Target, a UBX domain-containing protein from Methanomicrobia: MGLSDQNLKESKNYRIMIDSEGIGHIRILRRINLRTLMEIFKDLYMELKKNPEKSPHMRIYVSPSIYEEMSDNMKYFHEFAVSCMDGTFELIIIS

Starting antibody Fv, heavy and light variable domains: VH: QVQLQESGAELMKPGASVKLSCKTSGYSFLSYSIEWLKQRPGHGLEWVGEIDPLKGTTKYNEKFKGRATFTADTSSNMAYMQLSSLTTEDSAIYYCARNLGLSGPLFGYWGQGTSVTVSS VL: DIVMTQSPSSLSVSAGEKVTLSCKSSQSLFNEKFQKNALAWYQQKPGQAPKLLIYGASKRFSGVPDRFTGSGSGTDFTLTISSVQAEDLAVYYCQNYYSTPATFGAGTKLELK

Predicted starting complex, target first:
Amino acid sequence: MGLSDQNLKESKNYRIMIDSEGIGHIRILRRINLRTLMEIFKDLYMELKKNPEKSPHMRIYVSPSIYEEMSDNMKYFHEFAVSCMDGTFELIIIS
Amino acid sequence: QVQLQESGAELMKPGASVKLSCKTSGYSFLSYSIEWLKQRPGHGLEWVGEIDPLKGTTKYNEKFKGRATFTADTSSNMAYMQLSSLTTEDSAIYYCARNLGLSGPLFGYWGQGTSVTVSS
Amino acid sequence: DIVMTQSPSSLSVSAGEKVTLSCKSSQSLFNEKFQKNALAWYQQKPGQAPKLLIYGASKRFSGVPDRFTGSGSGTDFTLTISSVQAEDLAVYYCQNYYSTPATFGAGTKLELK
């Protein structure tokens, strides 16, 4: 049995959920600073780790324009997540 | 399932140019750099360089700079490497690979390789 | 360029035995920004492309069996296969991704007796 349908945390700038398969999703809707991005990543990661039967799996979605606007912060974050997260991390750049 | 499908074997003459292709699927093409590698028997694996398909920026191993050119077509999720002024030393298997999202070149998913043979 | 030196060049072992492969770099691969070593291990079976096994010196890539363990830091790194199986016949490469150009060791060929 997977996790519940969703746990939403919303603001104007981002949306967080966990789907029925237990995959964590972060949708970046407007530019956020690195500190905020790290905080929402850590919070979602800790929530995913509560299920010891599954390796954490997380996806982040961002448009090309917002990615470019966040530029170095997004590259740092991506590298941090890939290097340091115990689990699967995917970056999805789409409009 | 991340997949990289490379073009077929090439038989070339010295002095010619070859263009190799890498068709990607199963992931967001813009999200990751495409790396290129060369493997010759007796010379191991060499990094040729990379392209960031979002920004179109490239990095080249100095050994290949001026002869290798990378391009990407985001509408078809295709990456390309053109290698000019071929010599017999360019006979090798060439791979495309997807970076894991790091600034350093780390090769997470690999194509099947393209054999290039340059004979005089 | 960072020189990667692997030993031994080849190794012949019986199925079920433990093997240890060595990789040394000419300079430290420790990335202070991320507190991780920028060292990867690849497996290449005959007629196939290489496959990523380990990165960050010790982190297994997705789908890699837990009999493969990476360890070491700085300039000295080890790949351990705790119980060699027939499908592990391959050449194993270590690779620096600390800086460009990426460089590989010459490989260690693993054979079963």

The site lay toward the target's C-terminus, where a helical face bearing Tyr76, His78, Glu79 and Val82 adjoined a strand running through Leu91, Ile92 and Ile93. Heavy CDR-H1 lay along the strand, CDR-H2 reached target Tyr67, and CDR-H3 and the light chain covered the helix. Residues are numbered sequentially along each chain, and antibody positions are marked heavy or light. All structures and outcomes here were computed, from models assessed at their interface, and none was measured. Each mutant was compared with the parent sequence, meaning the best design up to that point.

Light p.Lys33Tyr, in CDR-L1, ranked far worse than the parent sequence. The lysine had rested against target Tyr76, and the mutant could not be placed on the target with confidence. A flexible chain may have fitted beside that ring more easily than a rigid ring could, though there was no reliable model to confirm it.

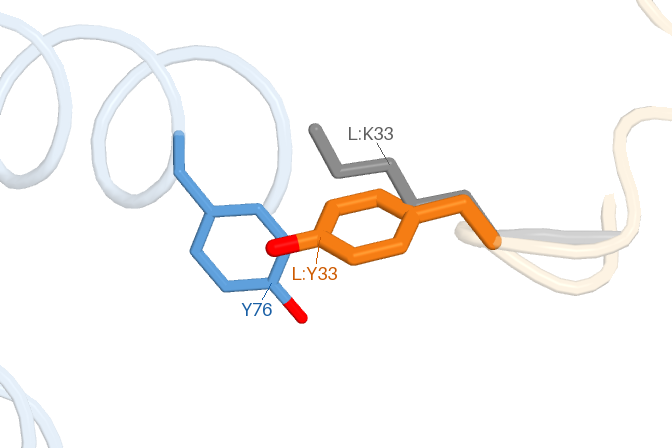
Light p.Lys33Tyr laid onto the parent's pose beside target Tyr76, with the old side chain gray, the new one orange and target residues blue. Only one of the repeated predictions is pictured each time, with dashes for its possible hydrogen bonds; only those that persist from model to model count as bonds in the text.

Light p.Phe34Lys, in the same loop, was predicted to be strongly deleterious. The phenylalanine had packed against target Tyr76, Glu79 and Phe80, and with lysine the binding mode became uncertain. A positive charge might seem a good match for Glu79, but the swap removed a broad nonpolar surface from a largely aromatic patch, which probably mattered more.

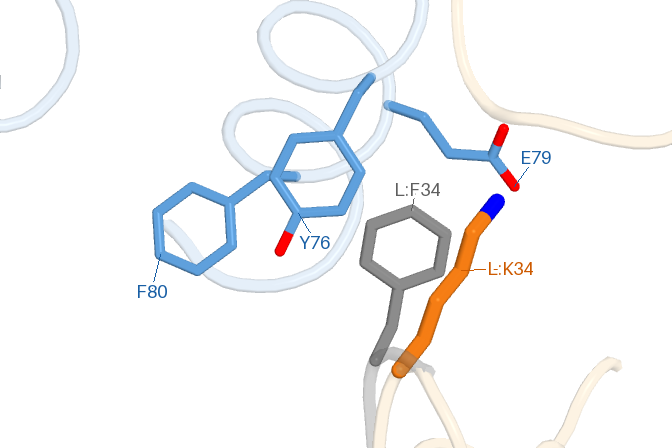
Light p.Phe34Lys laid onto the parent's pose, with target Tyr76, Glu79 and Phe80.

Heavy p.Ser103Gly, in CDR-H3, scored far below the parent sequence. The serine had hydrogen-bonded to target Glu79 through both its backbone and its side chain, whereas the mutant gave no dependable complex. Glycine has no hydroxyl to offer a carboxylate, and it may also have loosened the loop.

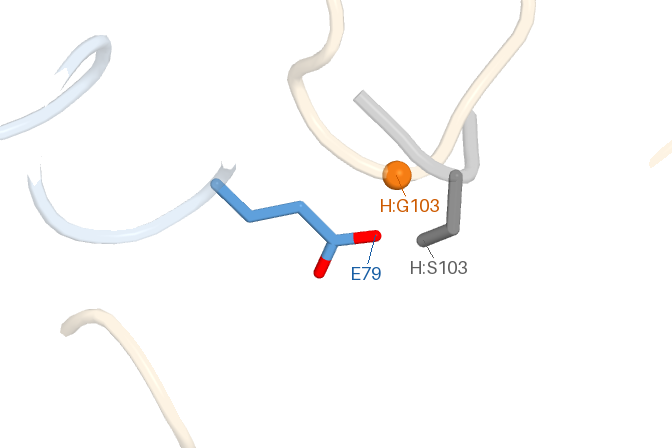
Heavy p.Ser103Gly, shown with target Glu79.

Light p.Tyr55Asn, a framework swap, ranked worse. The tyrosine had covered target Val82 and hydrogen-bonded to its backbone, and no trustworthy pose emerged with asparagine. A short, polar amide was plausibly a poor neighbor for the valine's methyl groups.

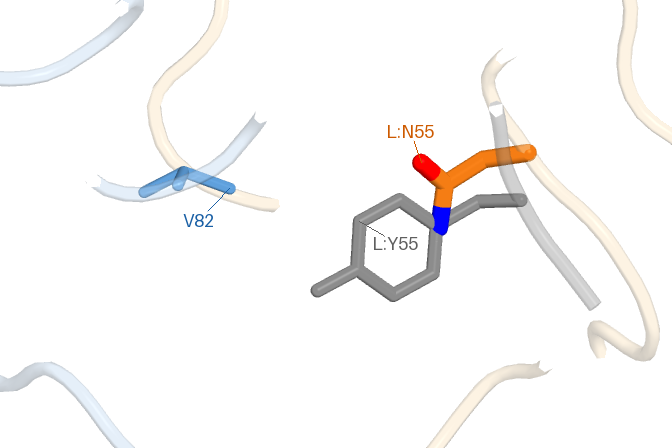
Heavy and light chain position of interest, light p.Tyr55Asn, shown with target Val82.

Heavy p.Ser31Ala, in CDR-H1, was predicted to be beneficial. The serine had packed against target Leu91 and Ile93 and hydrogen-bonded to their backbone. Alanine gave up those bonds but kept the packing, and light Lys36 gained contact with target Ser83. A methyl group may have suited these greasy neighbors better than a hydroxyl, which is costly to strip of water. The mutant became the parent sequence.

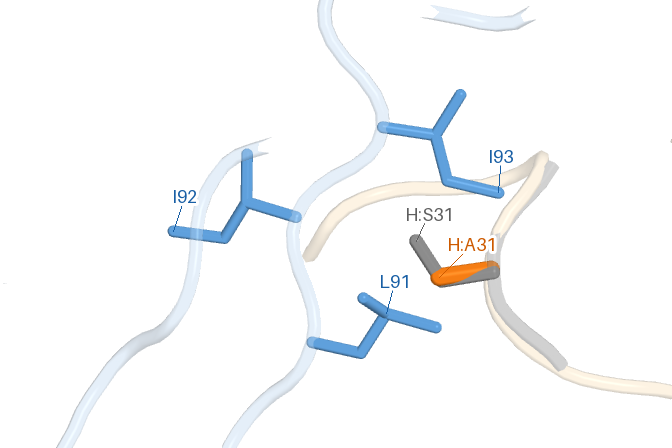
Heavy p.Ser31Ala beside target Leu91, Ile92 and Ile93.

Heavy p.Leu30Phe and heavy p.Leu100Phe together ranked far worse. Heavy Leu30, in CDR-H1, had touched target Ile93, and heavy Leu100, in CDR-H3, had touched target Val82. The double mutant had no convincing placement. Both swaps stayed hydrophobic, so the size or flatness of a ring was a likely difficulty, but neither could be singled out.

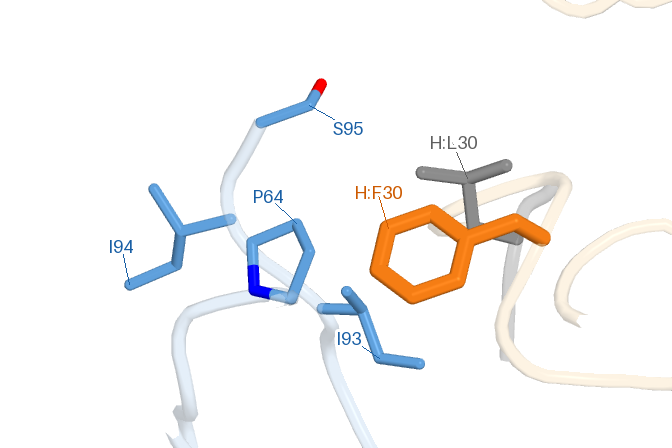
Heavy p.Leu30Phe laid onto the parent's pose, with target Pro64, Ile93, Ile94 and Ser95.

Heavy p.Ser103Phe scored far below the parent sequence. The ring packed against target Lys75, but the hydrogen bonds to Glu79 were gone. Light Lys59 gained a bond to the backbone of target Ser83, while light Phe34 lost target Phe80 and light Lys36 lost target Ser83 and Cys84. With both a smaller and a larger replacement faring badly, the serine's bonding to Glu79 looked like the feature that counted.

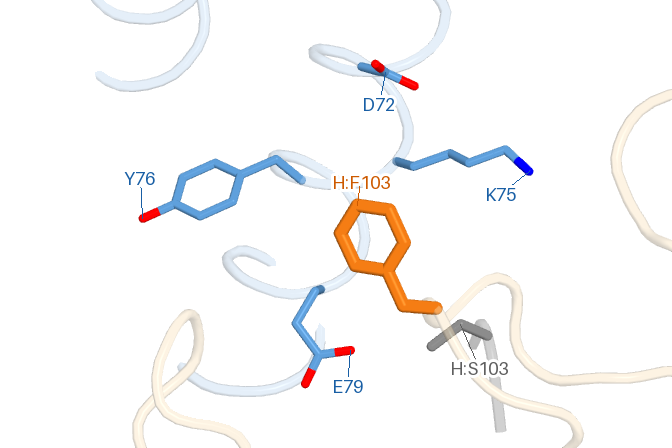
Heavy p.Ser103Phe among target Asp72, Lys75, Tyr76 and Glu79.

Heavy p.Leu100Tyr was predicted to be highly deleterious. Where leucine had packed against target Val82, tyrosine left the complex without a reliable model. Made alone, this swap suggested that an aromatic ring fitted poorly at heavy position 100, though it did not settle the role of heavy Phe30 in the earlier pair.

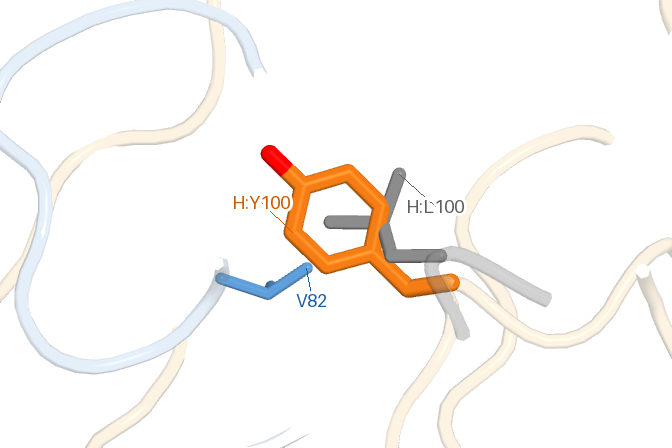
Heavy p.Leu100Tyr, shown with target Val82.

Heavy p.Leu54Tyr combined with light p.Tyr55Ile ranked better. In CDR-H2, the leucine had touched only target Tyr67. Heavy Tyr54 spread across target Pro64, Tyr67, Glu68 and Ile93, and hydrogen-bonded to Glu68 and the backbone of Pro64. Light Ile55, by contrast, only grazed target Val82 and lacked the old tyrosine's backbone bond.

Elsewhere, heavy Tyr32 gained a hydrogen bond to target His78, heavy Arg98 formed a salt bridge with target Glu90, and light Lys59 packed against target Ser83. The light chain gave up contacts with target Phe80 and Cys84, along with the bond from Lys59 to the Val82 backbone. A hydroxyl-tipped ring seemed well matched to the mixed surface around target Tyr67, but neither swap was tested alone, so the credit belonged to the pair. Both entered the parent sequence.

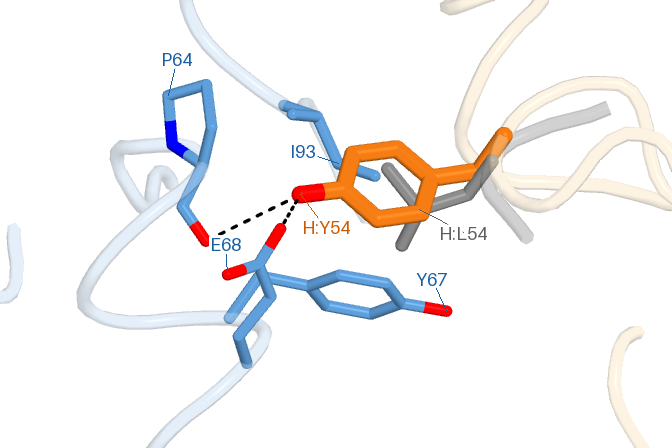
Heavy p.Leu54Tyr with target Pro64, Tyr67, Glu68 and Ile93.

Heavy p.Leu100Ser ranked far worse. In this parent, the leucine only brushed target His78 and Val82. Serine kept just the faint contact with His78, and heavy Tyr32 stopped packing against target Leu91. The direct loss seemed too small to explain the drop. Given the tyrosine result too, a medium-sized aliphatic side chain may have been needed to support the surrounding loops.

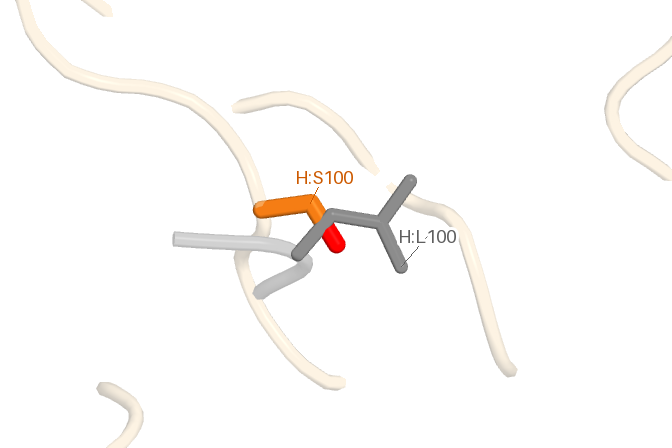
Heavy p.Leu100Ser, with no target residue close enough to be drawn.

Heavy p.Tyr32Asn with heavy p.Gly101Ser scored far below the parent sequence. The CDR-H1 tyrosine had linked helix and strand, packing against target His78 and Leu91 and hydrogen-bonding to the histidine and the leucine's backbone. The CDR-H3 glycine had scarcely reached His78. The mutant's position on the target was unresolved, and although losing the tyrosine was the more obvious suspect, the two effects could not be separated.

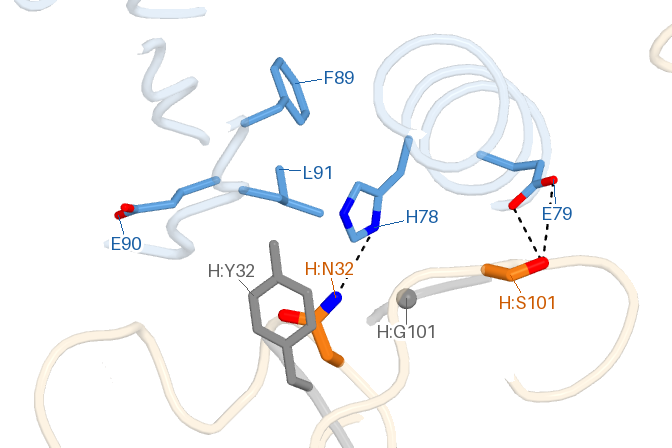
Heavy p.Tyr32Asn and p.Gly101Ser, with target His78, Glu79, Phe89, Glu90 and Leu91.

Heavy p.Gly101Leu scored above the parent sequence. In place of glycine's marginal contact with target His78, leucine packed against target Glu79 and Val82. Its neighbors rearranged: heavy Leu102 moved from those two residues to target Met74 and Lys75, and heavy Leu100 settled back onto Val82. Heavy Leu30 lost target Ile93. The added side chain apparently let CDR-H3 cover more of the helix with nonpolar surface, and it was kept in the parent sequence.

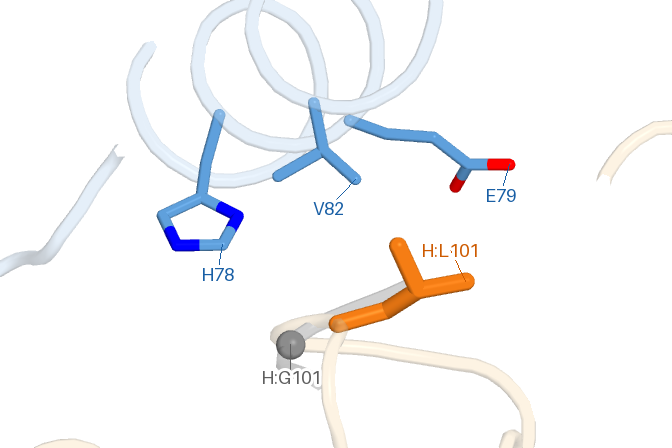
Heavy p.Gly101Leu beside target His78, Glu79 and Val82.

Heavy p.Ser28Asp, in CDR-H1, was predicted to be markedly deleterious. Like the serine, aspartate packed against target Ile92 and hydrogen-bonded to the backbone of Ile93, so the contacts did not explain the result. One possibility was the cost of holding a negative charge against a hydrophobic strand.

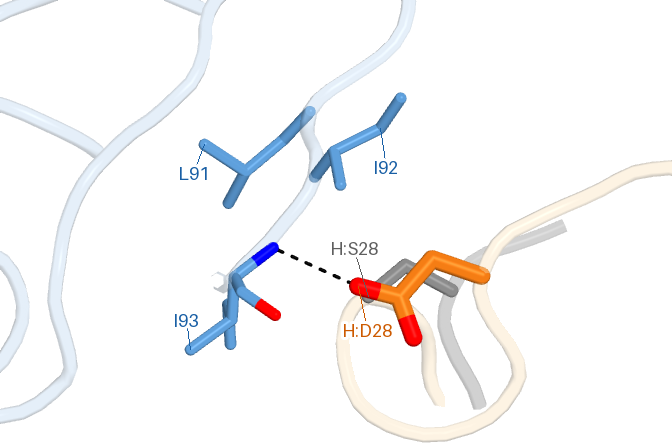
Heavy p.Ser28Asp alongside target Leu91, Ile92 and Ile93.

Heavy p.Tyr32Gln paired with light p.Phe34Met ranked far worse. Glutamine still touched target His78, but lost the tyrosine's hydrogen bonds and its packing against Leu91. Methionine kept the phenylalanine's contacts with target Tyr76 and Glu79 and added Phe80. Heavy Ser28 lost its bond to target Ile93, and heavy Tyr54 no longer packed against target Glu68. Relief of a like-charge approach between heavy Lys55 and target Lys75 evidently did not compensate. The losses pointed toward heavy position 32, without isolating it.

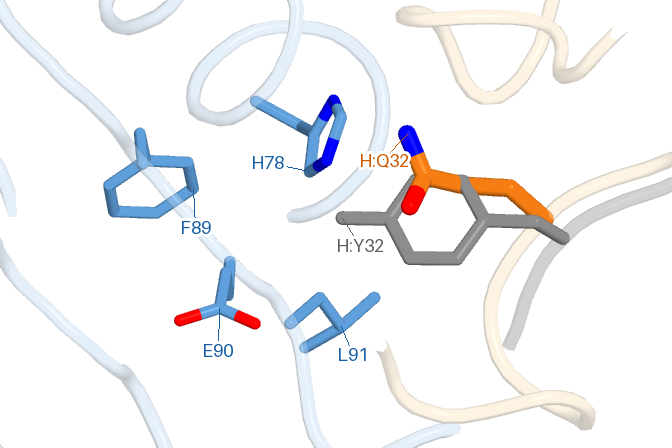
Heavy p.Tyr32Gln with target His78, Phe89, Glu90 and Leu91.

Light p.Phe34Tyr was predicted to be neutral, and the parent sequence was retained. Either ring packed against target Tyr76 and Glu79, and the added hydroxyl found no bonding partner on the target. Set beside the lysine mutant, this suggested that the ring was the useful part.

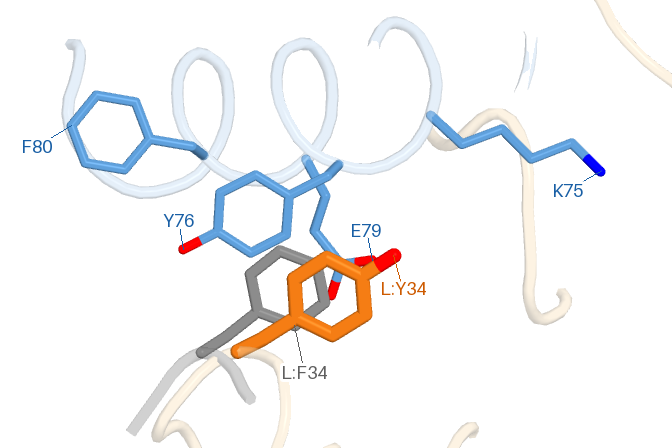
Light p.Phe34Tyr with target Lys75, Tyr76, Glu79 and Phe80.

The best design carried heavy p.Ser31Ala, p.Leu54Tyr and p.Gly101Leu, together with light p.Tyr55Ile. It ranked far better than the starting antibody, and its interface was predicted with confidence.

Its sequence: VH: QVQLQESGAELMKPGASVKLSCKTSGYSFLAYSIEWLKQRPGHGLEWVGEIDPYKGTTKYNEKFKGRATFTADTSSNMAYMQLSSLTTEDSAIYYCARNLLLSGPLFGYWGQGTSVTVSS VL: DIVMTQSPSSLSVSAGEKVTLSCKSSQSLFNEKFQKNALAWYQQKPGQAPKLLIIGASKRFSGVPDRFTGSGSGTDFTLTISSVQAEDLAVYYCQNYYSTPATFGAGTKLELK

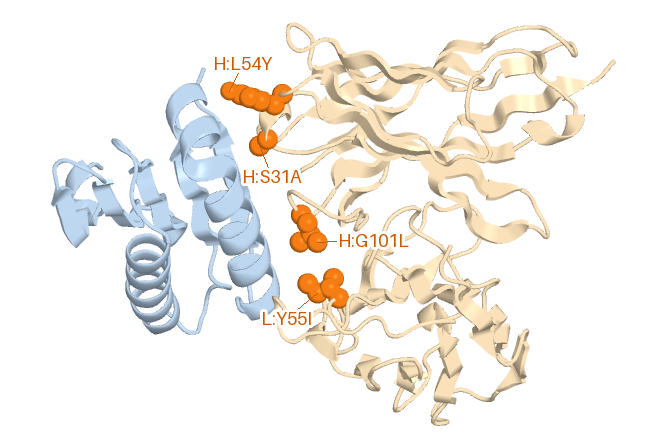
The final complex, with the target pale blue, the antibody pale orange and the side chains that differ from the start as orange spheres.

Along the target's strand, the predictions favored small, uncharged side chains: serine at heavy 28 by Ile92 and Ile93, and alanine at heavy 31 against Leu91 and Ile93. Tyrosine at heavy 32 bridged target His78 and Leu91, and heavy Arg98 paired with target Glu90. Tyrosine at heavy 54 covered the patch around target Tyr67, though its benefit was seen only together with light Ile55. On the main helix, the models preferred leucines at heavy 100 and 101 over Val82, with heavy Leu102 reaching Met74 and Lys75. They also favored serine at heavy 103 to bond with target Glu79, and lysine at light 33 with phenylalanine or tyrosine at light 34 against target Tyr76.

The predictions argued against aspartate at heavy 28, tyrosine or serine at heavy 100, glycine or phenylalanine at heavy 103, tyrosine at light 33, lysine at light 34 and asparagine at light 55. Amides at heavy 32 and phenylalanines at heavy 30 and 100 were also disfavored, but only in double mutants. Overall, the computed results favored a closely fitted nonpolar surface, with hydroxyls placed where the target offered them a partner.